Student: The target is an MmcQ/YjbR family DNA-binding protein.

Target sequence: MNAKDFRRIALRMEGAEEGSHMGAVDFRVGGRIFATLAHEKEGYGNLMLTPEQQAAFVAELPEVFLPVHGGWGKNGATHVRLAIVTEDVLEGALRTAWKLRIEKSSKTGKKVSMKKGGLRKARTRQKPMMDCLP

Starting binder: QRLSKEEMLEILVEYVRRYGSKDPEVREVLGDAAANYDDRSIRRKLSGMSEPELLSLAFMLADKYDDNQ

The predicted pose of the binder on its target:
């Protein structure tokens, strides 16, 4: 796959819109970024995942998926190697990132409905609480 | 159109000054510069980073703190 394929598949997601930040292409749903091409020069697409989702993708296909370096990666941001990823794998990964933003931004979504005790925050861990130590 | 490294630095120094003093991962990147929050020290530290690292920092900050974009 290449950056053009990544863009094409990202825009298949319902409500997905193309944007930019720092001159780099991003993909948004509900105003929130779920994917980017910020590292396309390095051969990567980027996915905004939870740390748990990142770990699952990296464990299943470690040659395709790897954490972004630093704090962004600690929060679940994940590179996908465009040169070797297949369309089916890429679409599944992009849908996972998109779904995460839909669930978080939805006020009446299944995740919101099930947070009766505030317990459904695991997929949207945005604060790296224990990652701030040196 | 991808920004130059210098254009990235101009914007990122502002983002880091505005938000980074409260972010533990930005503090980790800045080290001693975070203690002073000095624009000159912040720029110096950021200028030692690669473009991919600067973009990672920029998107992390946008994701955490940019509720308008």

All structures and binding effects here are computed, not measured.

Does the p.Glu25Lys + p.Met60Gln mutant enhance binding to the target?

Tutor: No, predicted binding falls sharply. In the starting design, our first reference, binder Glu25 touches target Gly71, and binder Met60 rests on Gly71 and Trp72. The mutant has no reliable pose. Reversing a charge or making a hydrophobic contact polar could each be responsible.

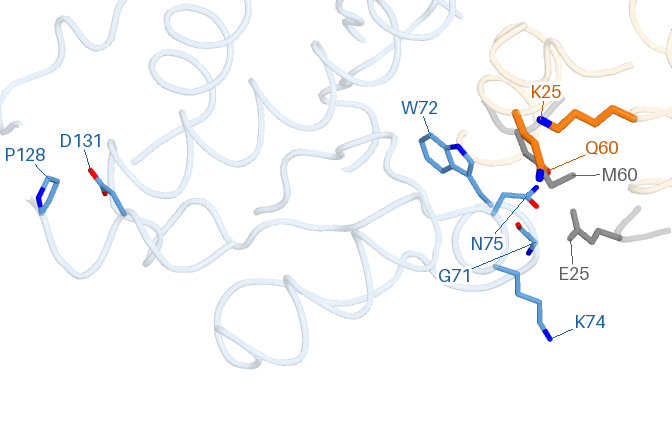
Binder changes p.Glu25Lys + p.Met60Gln near target Gly71, Trp72 and Lys74, with old side chains gray, new ones orange and target residues blue. Each close-up shows one of several predicted models, with close polar atoms joined by dashes; only those that persist from model to model count as bonds in the text.

Student: Does the binder bind better with p.Glu25Asn + p.Leu55Gln?

Tutor: No, it is predicted to bind worse, again with an uncertain pose. Binder Glu25 loses its charge, and Leu55, which lay against target Ala38, turns polar. Their effects cannot be separated.

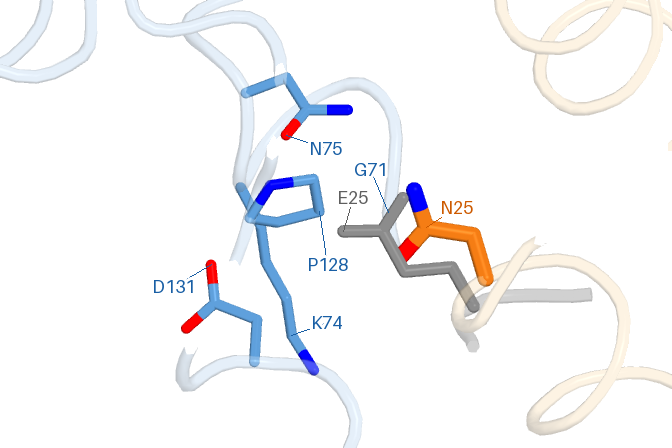
The p.Glu25Asn change, laid onto the earlier pose, near target Gly71 and Lys74.

Student: Does p.Phe59Tyr undermine what the reference does well?

Tutor: No, the prediction is that it builds on it. The ring, in binder helix 4, keeps its contacts with target His21, Ala24, Asp26, Ile33, Thr36, Ala38 and Trp72. In a shifted pose, tyrosine adds hydrogen bonds to Asp26 and the backbone of His21 and Ala24. Its hydroxyl probably satisfies polar groups that phenylalanine cannot. This becomes the reference.

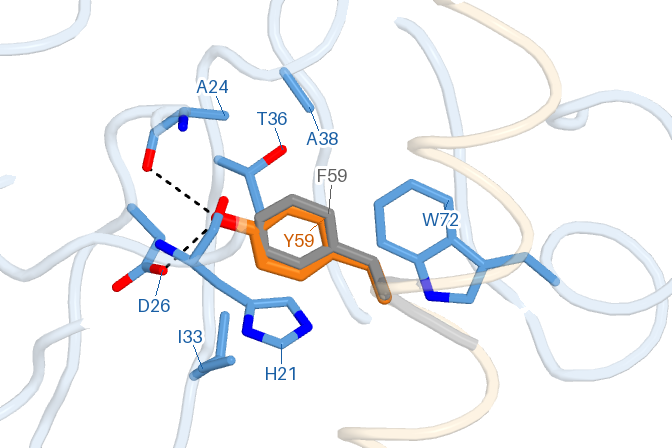
The p.Phe59Tyr change among target His21, Ala24, Asp26 and Trp72, with the old binder laid onto the new pose.

Student: Does p.Glu28Arg make the binder stickier?

Tutor: No, it is predicted to be about equally sticky. Binder Glu28 only grazed target Lys74, and arginine puts a like charge there. The pose shifts and binder Glu25 loses its salt bridge to Lys74, perhaps offset by a new hydrogen bond from binder Arg2 to the backbone of target Ala38. Glu28 stays.

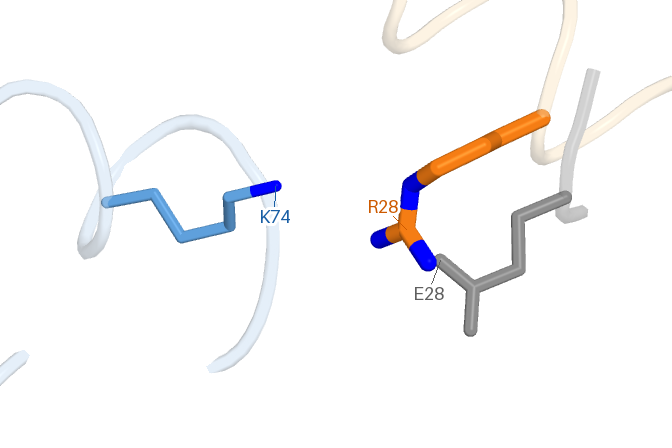
The p.Glu28Arg change beside target Lys74.

Student: Does p.Asp66Tyr enhance binding?

Tutor: No, predicted binding is essentially unaltered, so the reference stands. Neither side chain at this binder loop position holds a steady target contact, though binder Met8 slips off target Met22.

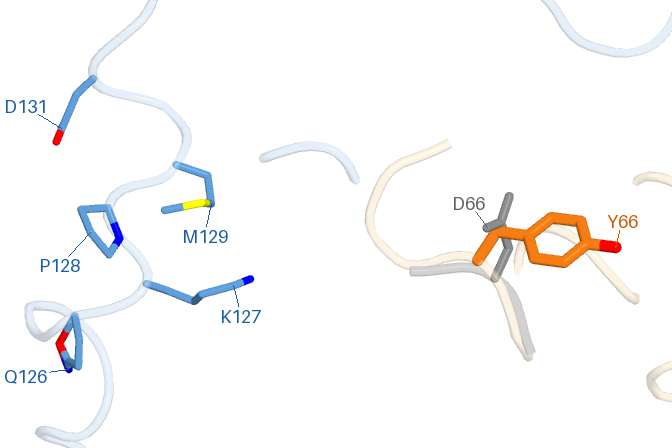
The p.Asp66Tyr change near target Lys127, Pro128 and Met129.

Student: Is binding better with p.Met8Tyr + p.Lys64Tyr?

Tutor: No, it is predicted to be far worse, with no dependable pose. Binder Met8 sat against target Met22, while binder Lys64 just brushed target Asn75. A rigid ring may fit poorly where flexible methionine did, but either change could be responsible.

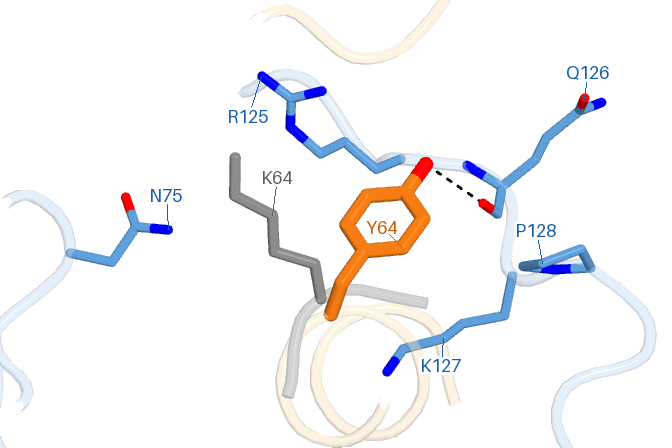
The p.Lys64Tyr change near target Asn75 and Arg125.

Student: Does p.Val16Arg undermine the reference?

Tutor: Yes, predicted binding weakens. Neither residue at this helix 1 position makes steady target contact, yet binder Glu25 loses both target Gly71 and its salt bridge to Lys74. The effect seems indirect, perhaps through the binder's own packing.

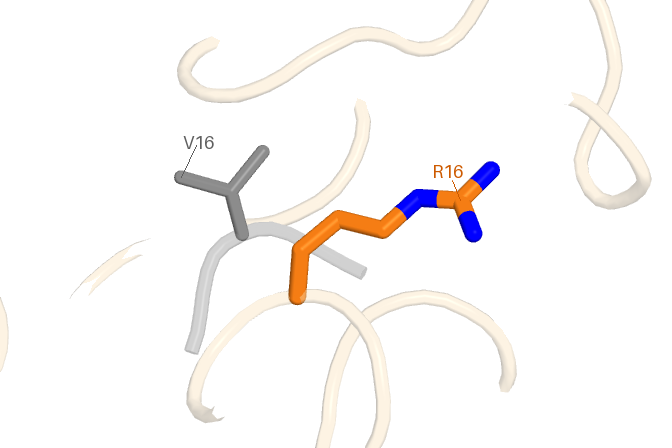
The p.Val16Arg change, with no target residue close enough to draw.

Student: Is the binder stickier with p.Asp63Met?

Tutor: Yes, stickier in the prediction. Binder Asp63 touched target Met48 and formed a salt bridge with Arg101. Methionine gives up the bridge, keeps Met48 and reaches Trp72, while binder Gln69 gains a backbone hydrogen bond to target Arg32. A hydrophobic side chain apparently suits these neighbours better than a charged one. This is the new reference.

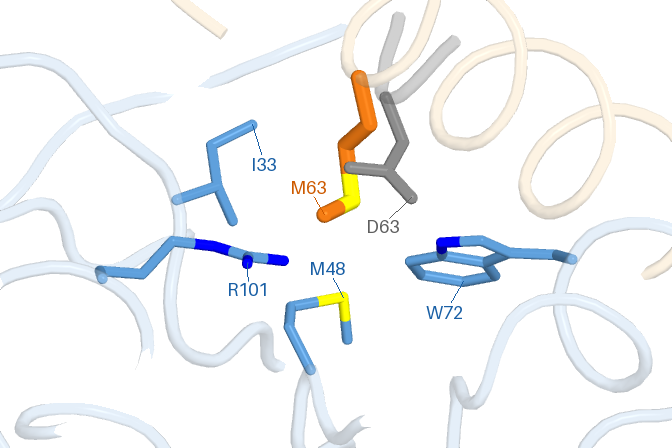
The p.Asp63Met change among target Met48, Trp72 and Arg101.

Student: Does p.Tyr59Ala + p.Met63Arg enhance binding?

Tutor: No, it greatly reduces predicted binding and leaves no trustworthy pose. Alanine removes binder Tyr59's ring and hydroxyl, while arginine brings a positive charge to the position that touched target Met48 and Trp72. Both are plausible causes.

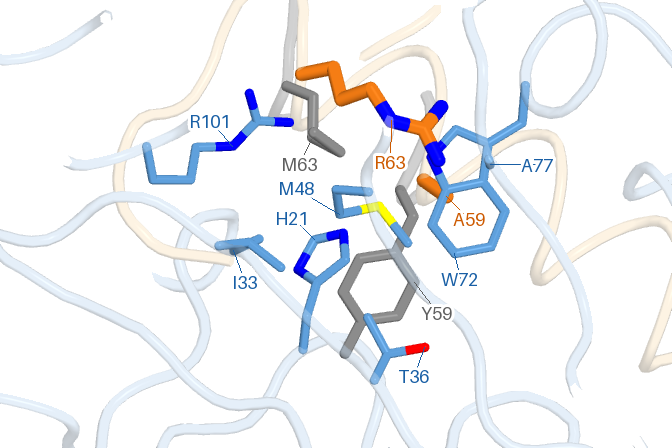
Changes p.Tyr59Ala + p.Met63Arg, laid onto the earlier pose, near target His21, Met48, Trp72 and Arg101.

Student: Does the binder do better with p.Leu12His?

Tutor: No, predicted binding is much worse. Histidine still touches target Met22, but binder Met8 loses that contact. Binder Arg2 leaves target Lys41, and binder Gln69 loses its hydrogen bond to target Ile33's backbone. A new salt bridge from binder Glu51 to Lys41 does not compensate. A polar ring probably disturbs the hydrophobic cluster around Met22.

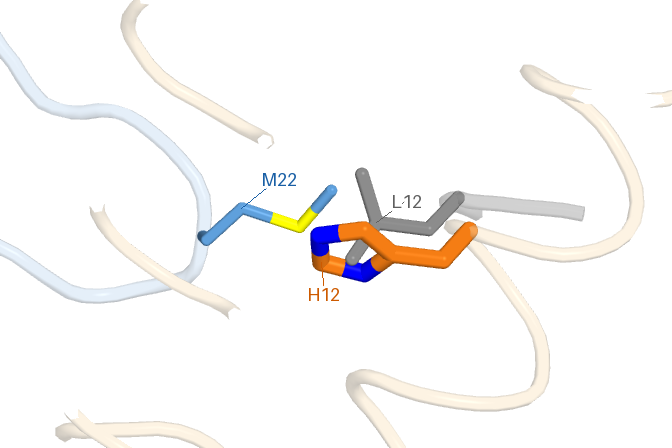
The p.Leu12His change beside target Met22.

Student: Does p.Ala62Tyr undermine the reference?

Tutor: No, it keeps pace in the prediction, without replacing it. Binder Ala62 touched target His21, Met129 and Met130. Tyrosine keeps His21, reaches Ile33 and hydrogen-bonds to target Arg28. But the pose shifts, binder Leu12 leaves target Met22, and binder Ala58 loses its backbone hydrogen bond to His21. Gains and losses seem to cancel.

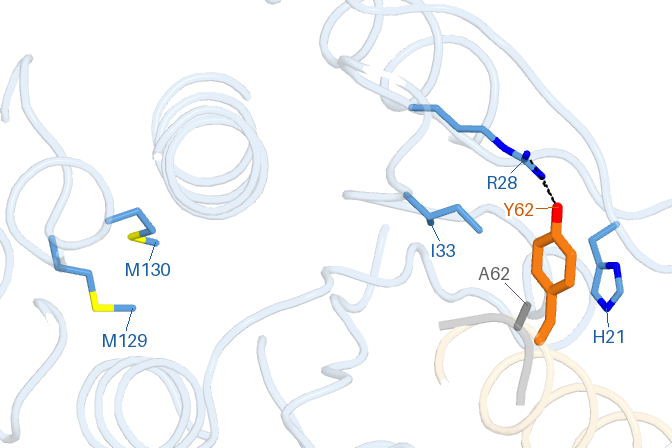
The p.Ala62Tyr change among target His21, Arg28, Ile33, Met129 and Met130.

Student: Does p.Tyr59Thr make it stickier?

Tutor: No, it is predicted to be far less sticky. Threonine hydrogen-bonds to target His21 and touches Trp72, but loses Ala24, Asp26, Ile33, Thr36 and Ala38, and the pose shifts. A hydroxyl apparently needs the ring's reach and bulk to serve this pocket.

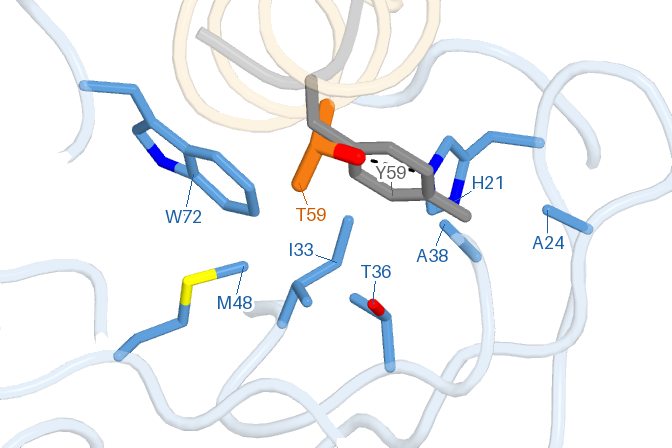
The p.Tyr59Thr change among target His21, Ile33, Thr36 and Trp72.

Student: Does p.Ser56Val enhance binding?

Tutor: No, it reduces predicted binding. Binder Ser56 hydrogen-bonded to target His39 and touched Trp72. Valine keeps Trp72 and adds Val68 but has no hydroxyl for that bond, and binder Met60 loses target Gly71. The hydrogen bond seems worth more than the extra packing.

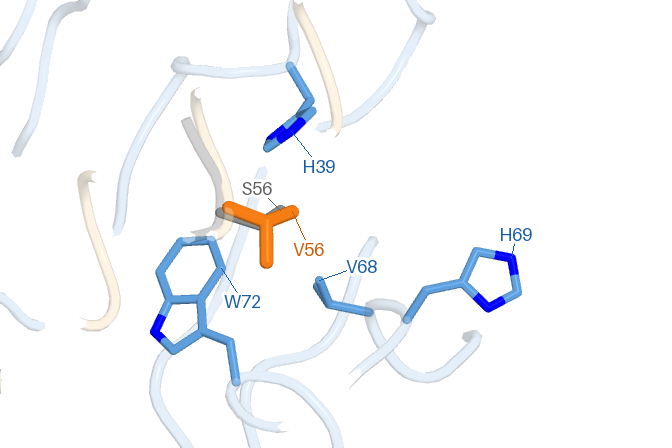
The p.Ser56Val change near target His39, Val68 and Trp72.

Student: Is binding better with p.Lys45Arg + p.Ala58Gly?

Tutor: Yes, it is predicted to be better, and both changes enter the reference. Binder position 45, in helix 3, has no steady target contact either way. Binder Gly58 keeps the backbone hydrogen bond to target His21 but loses alanine's contact with Met22. The contacts do not explain the gain, and neither change can be credited alone.

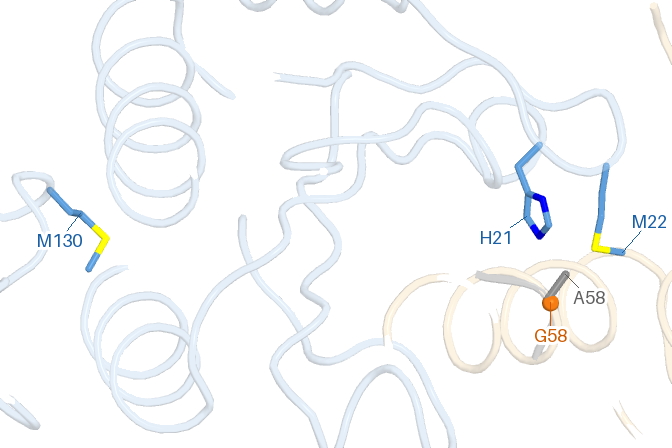
The p.Ala58Gly change near target His21 and Met22.

Student: Does p.Ala62Tyr undermine this newer reference?

Tutor: Yes, here predicted binding drops. Alanine touched target His21, and tyrosine again adds Ile33 and a hydrogen bond to target Arg28. However, binder Glu28 loses its salt bridge to target Lys74, and binder Gln69 its hydrogen bonds to the backbone of target Gly31 and Ile33. Both times the ring appears to cost contacts elsewhere, so Ala62 stays.

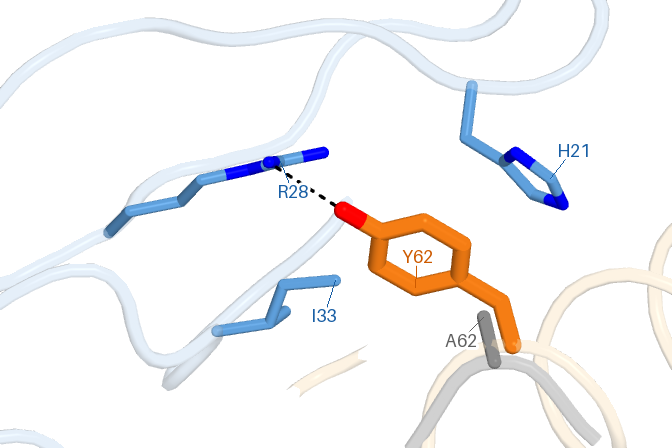
The p.Ala62Tyr change near target His21, Arg28 and Ile33.

Student: Does p.Gln1Asn make the binder stickier?

Tutor: No, predicted stickiness is about equal, so Gln1 stays. The binder's first residue skims target Gly23, and asparagine also skims Ala24. Such glancing contacts probably contribute little.

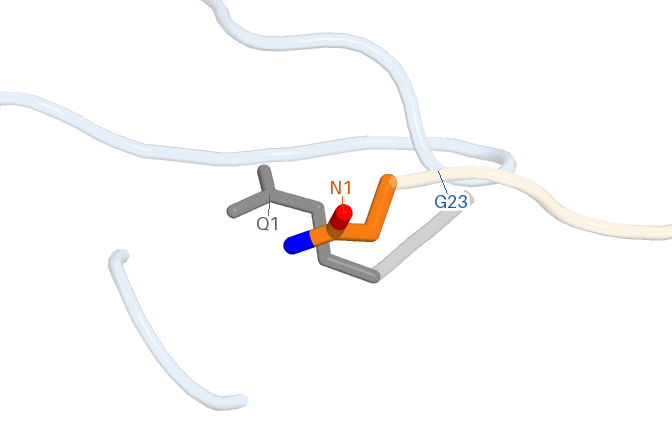
The p.Gln1Asn change near target Gly23, with the old binder laid onto the new pose.

Student: Does p.Pro24Lys enhance binding?

Tutor: No, predicted binding is about the same, and the reference stands. Neither residue at this position in binder helix 2 steadily touches the target.

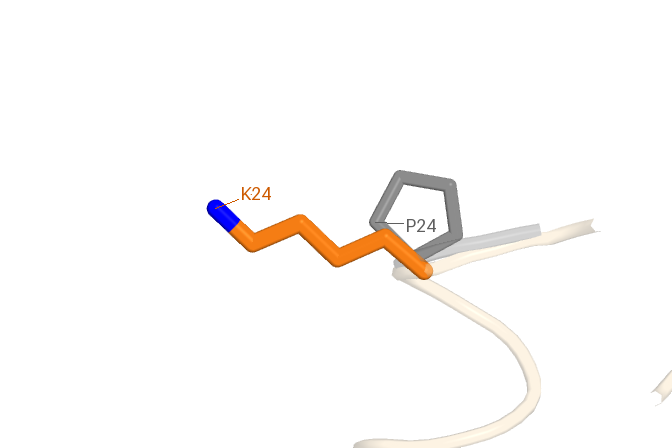
The p.Pro24Lys change, with no target residue close enough to draw.

Student: Which design is best overall?

Tutor: The one carrying p.Lys45Arg + p.Ala58Gly + p.Phe59Tyr + p.Asp63Met. It is predicted to bind far better than the start, with a confidently modelled interface.

Final binder: QRLSKEEMLEILVEYVRRYGSKDPEVREVLGDAAANYDDRSIRRRLSGMSEPELLSLGYMLAMKYDDNQ

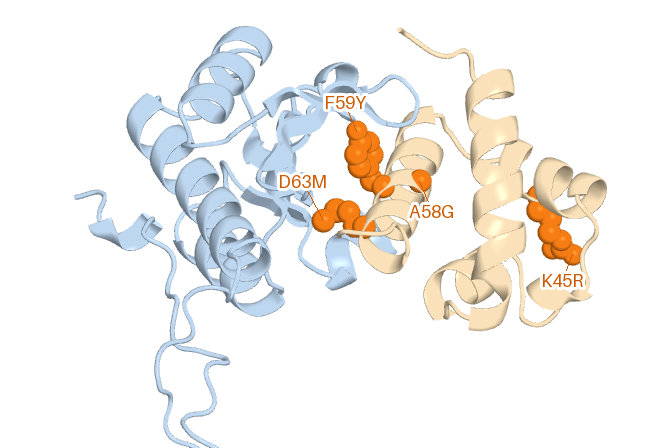
The final complex, target pale blue and binder pale orange, with side chains that differ from the start as orange spheres.

Student: What does this target want from a binder?

Tutor: The predictions favor an interface centred on binder helix 4. Position 59 wants tyrosine, filling the pocket lined by target His21, Ile33, Thr36 and Trp72 while hydrogen-bonding to Asp26 and nearby backbone. Position 63 favors hydrophobic methionine against target Met48 and Trp72, and position 56 a small hydrogen-bonding residue facing target His39. Position 62 is best left small.

Binder Leu3, Met8, Ile11, Leu12 and Leu55 form a hydrophobic cluster around target Met22, while binder Met60 covers target Gly71 and Trp72. Binder Glu25 and Glu28 pair with target Lys74, though Glu28 appears replaceable.

The predictions argue against shrinking Tyr59, putting histidine at 12 or valine at 56, and placing arginine at 16, even though that binder position makes no steady contact with the target.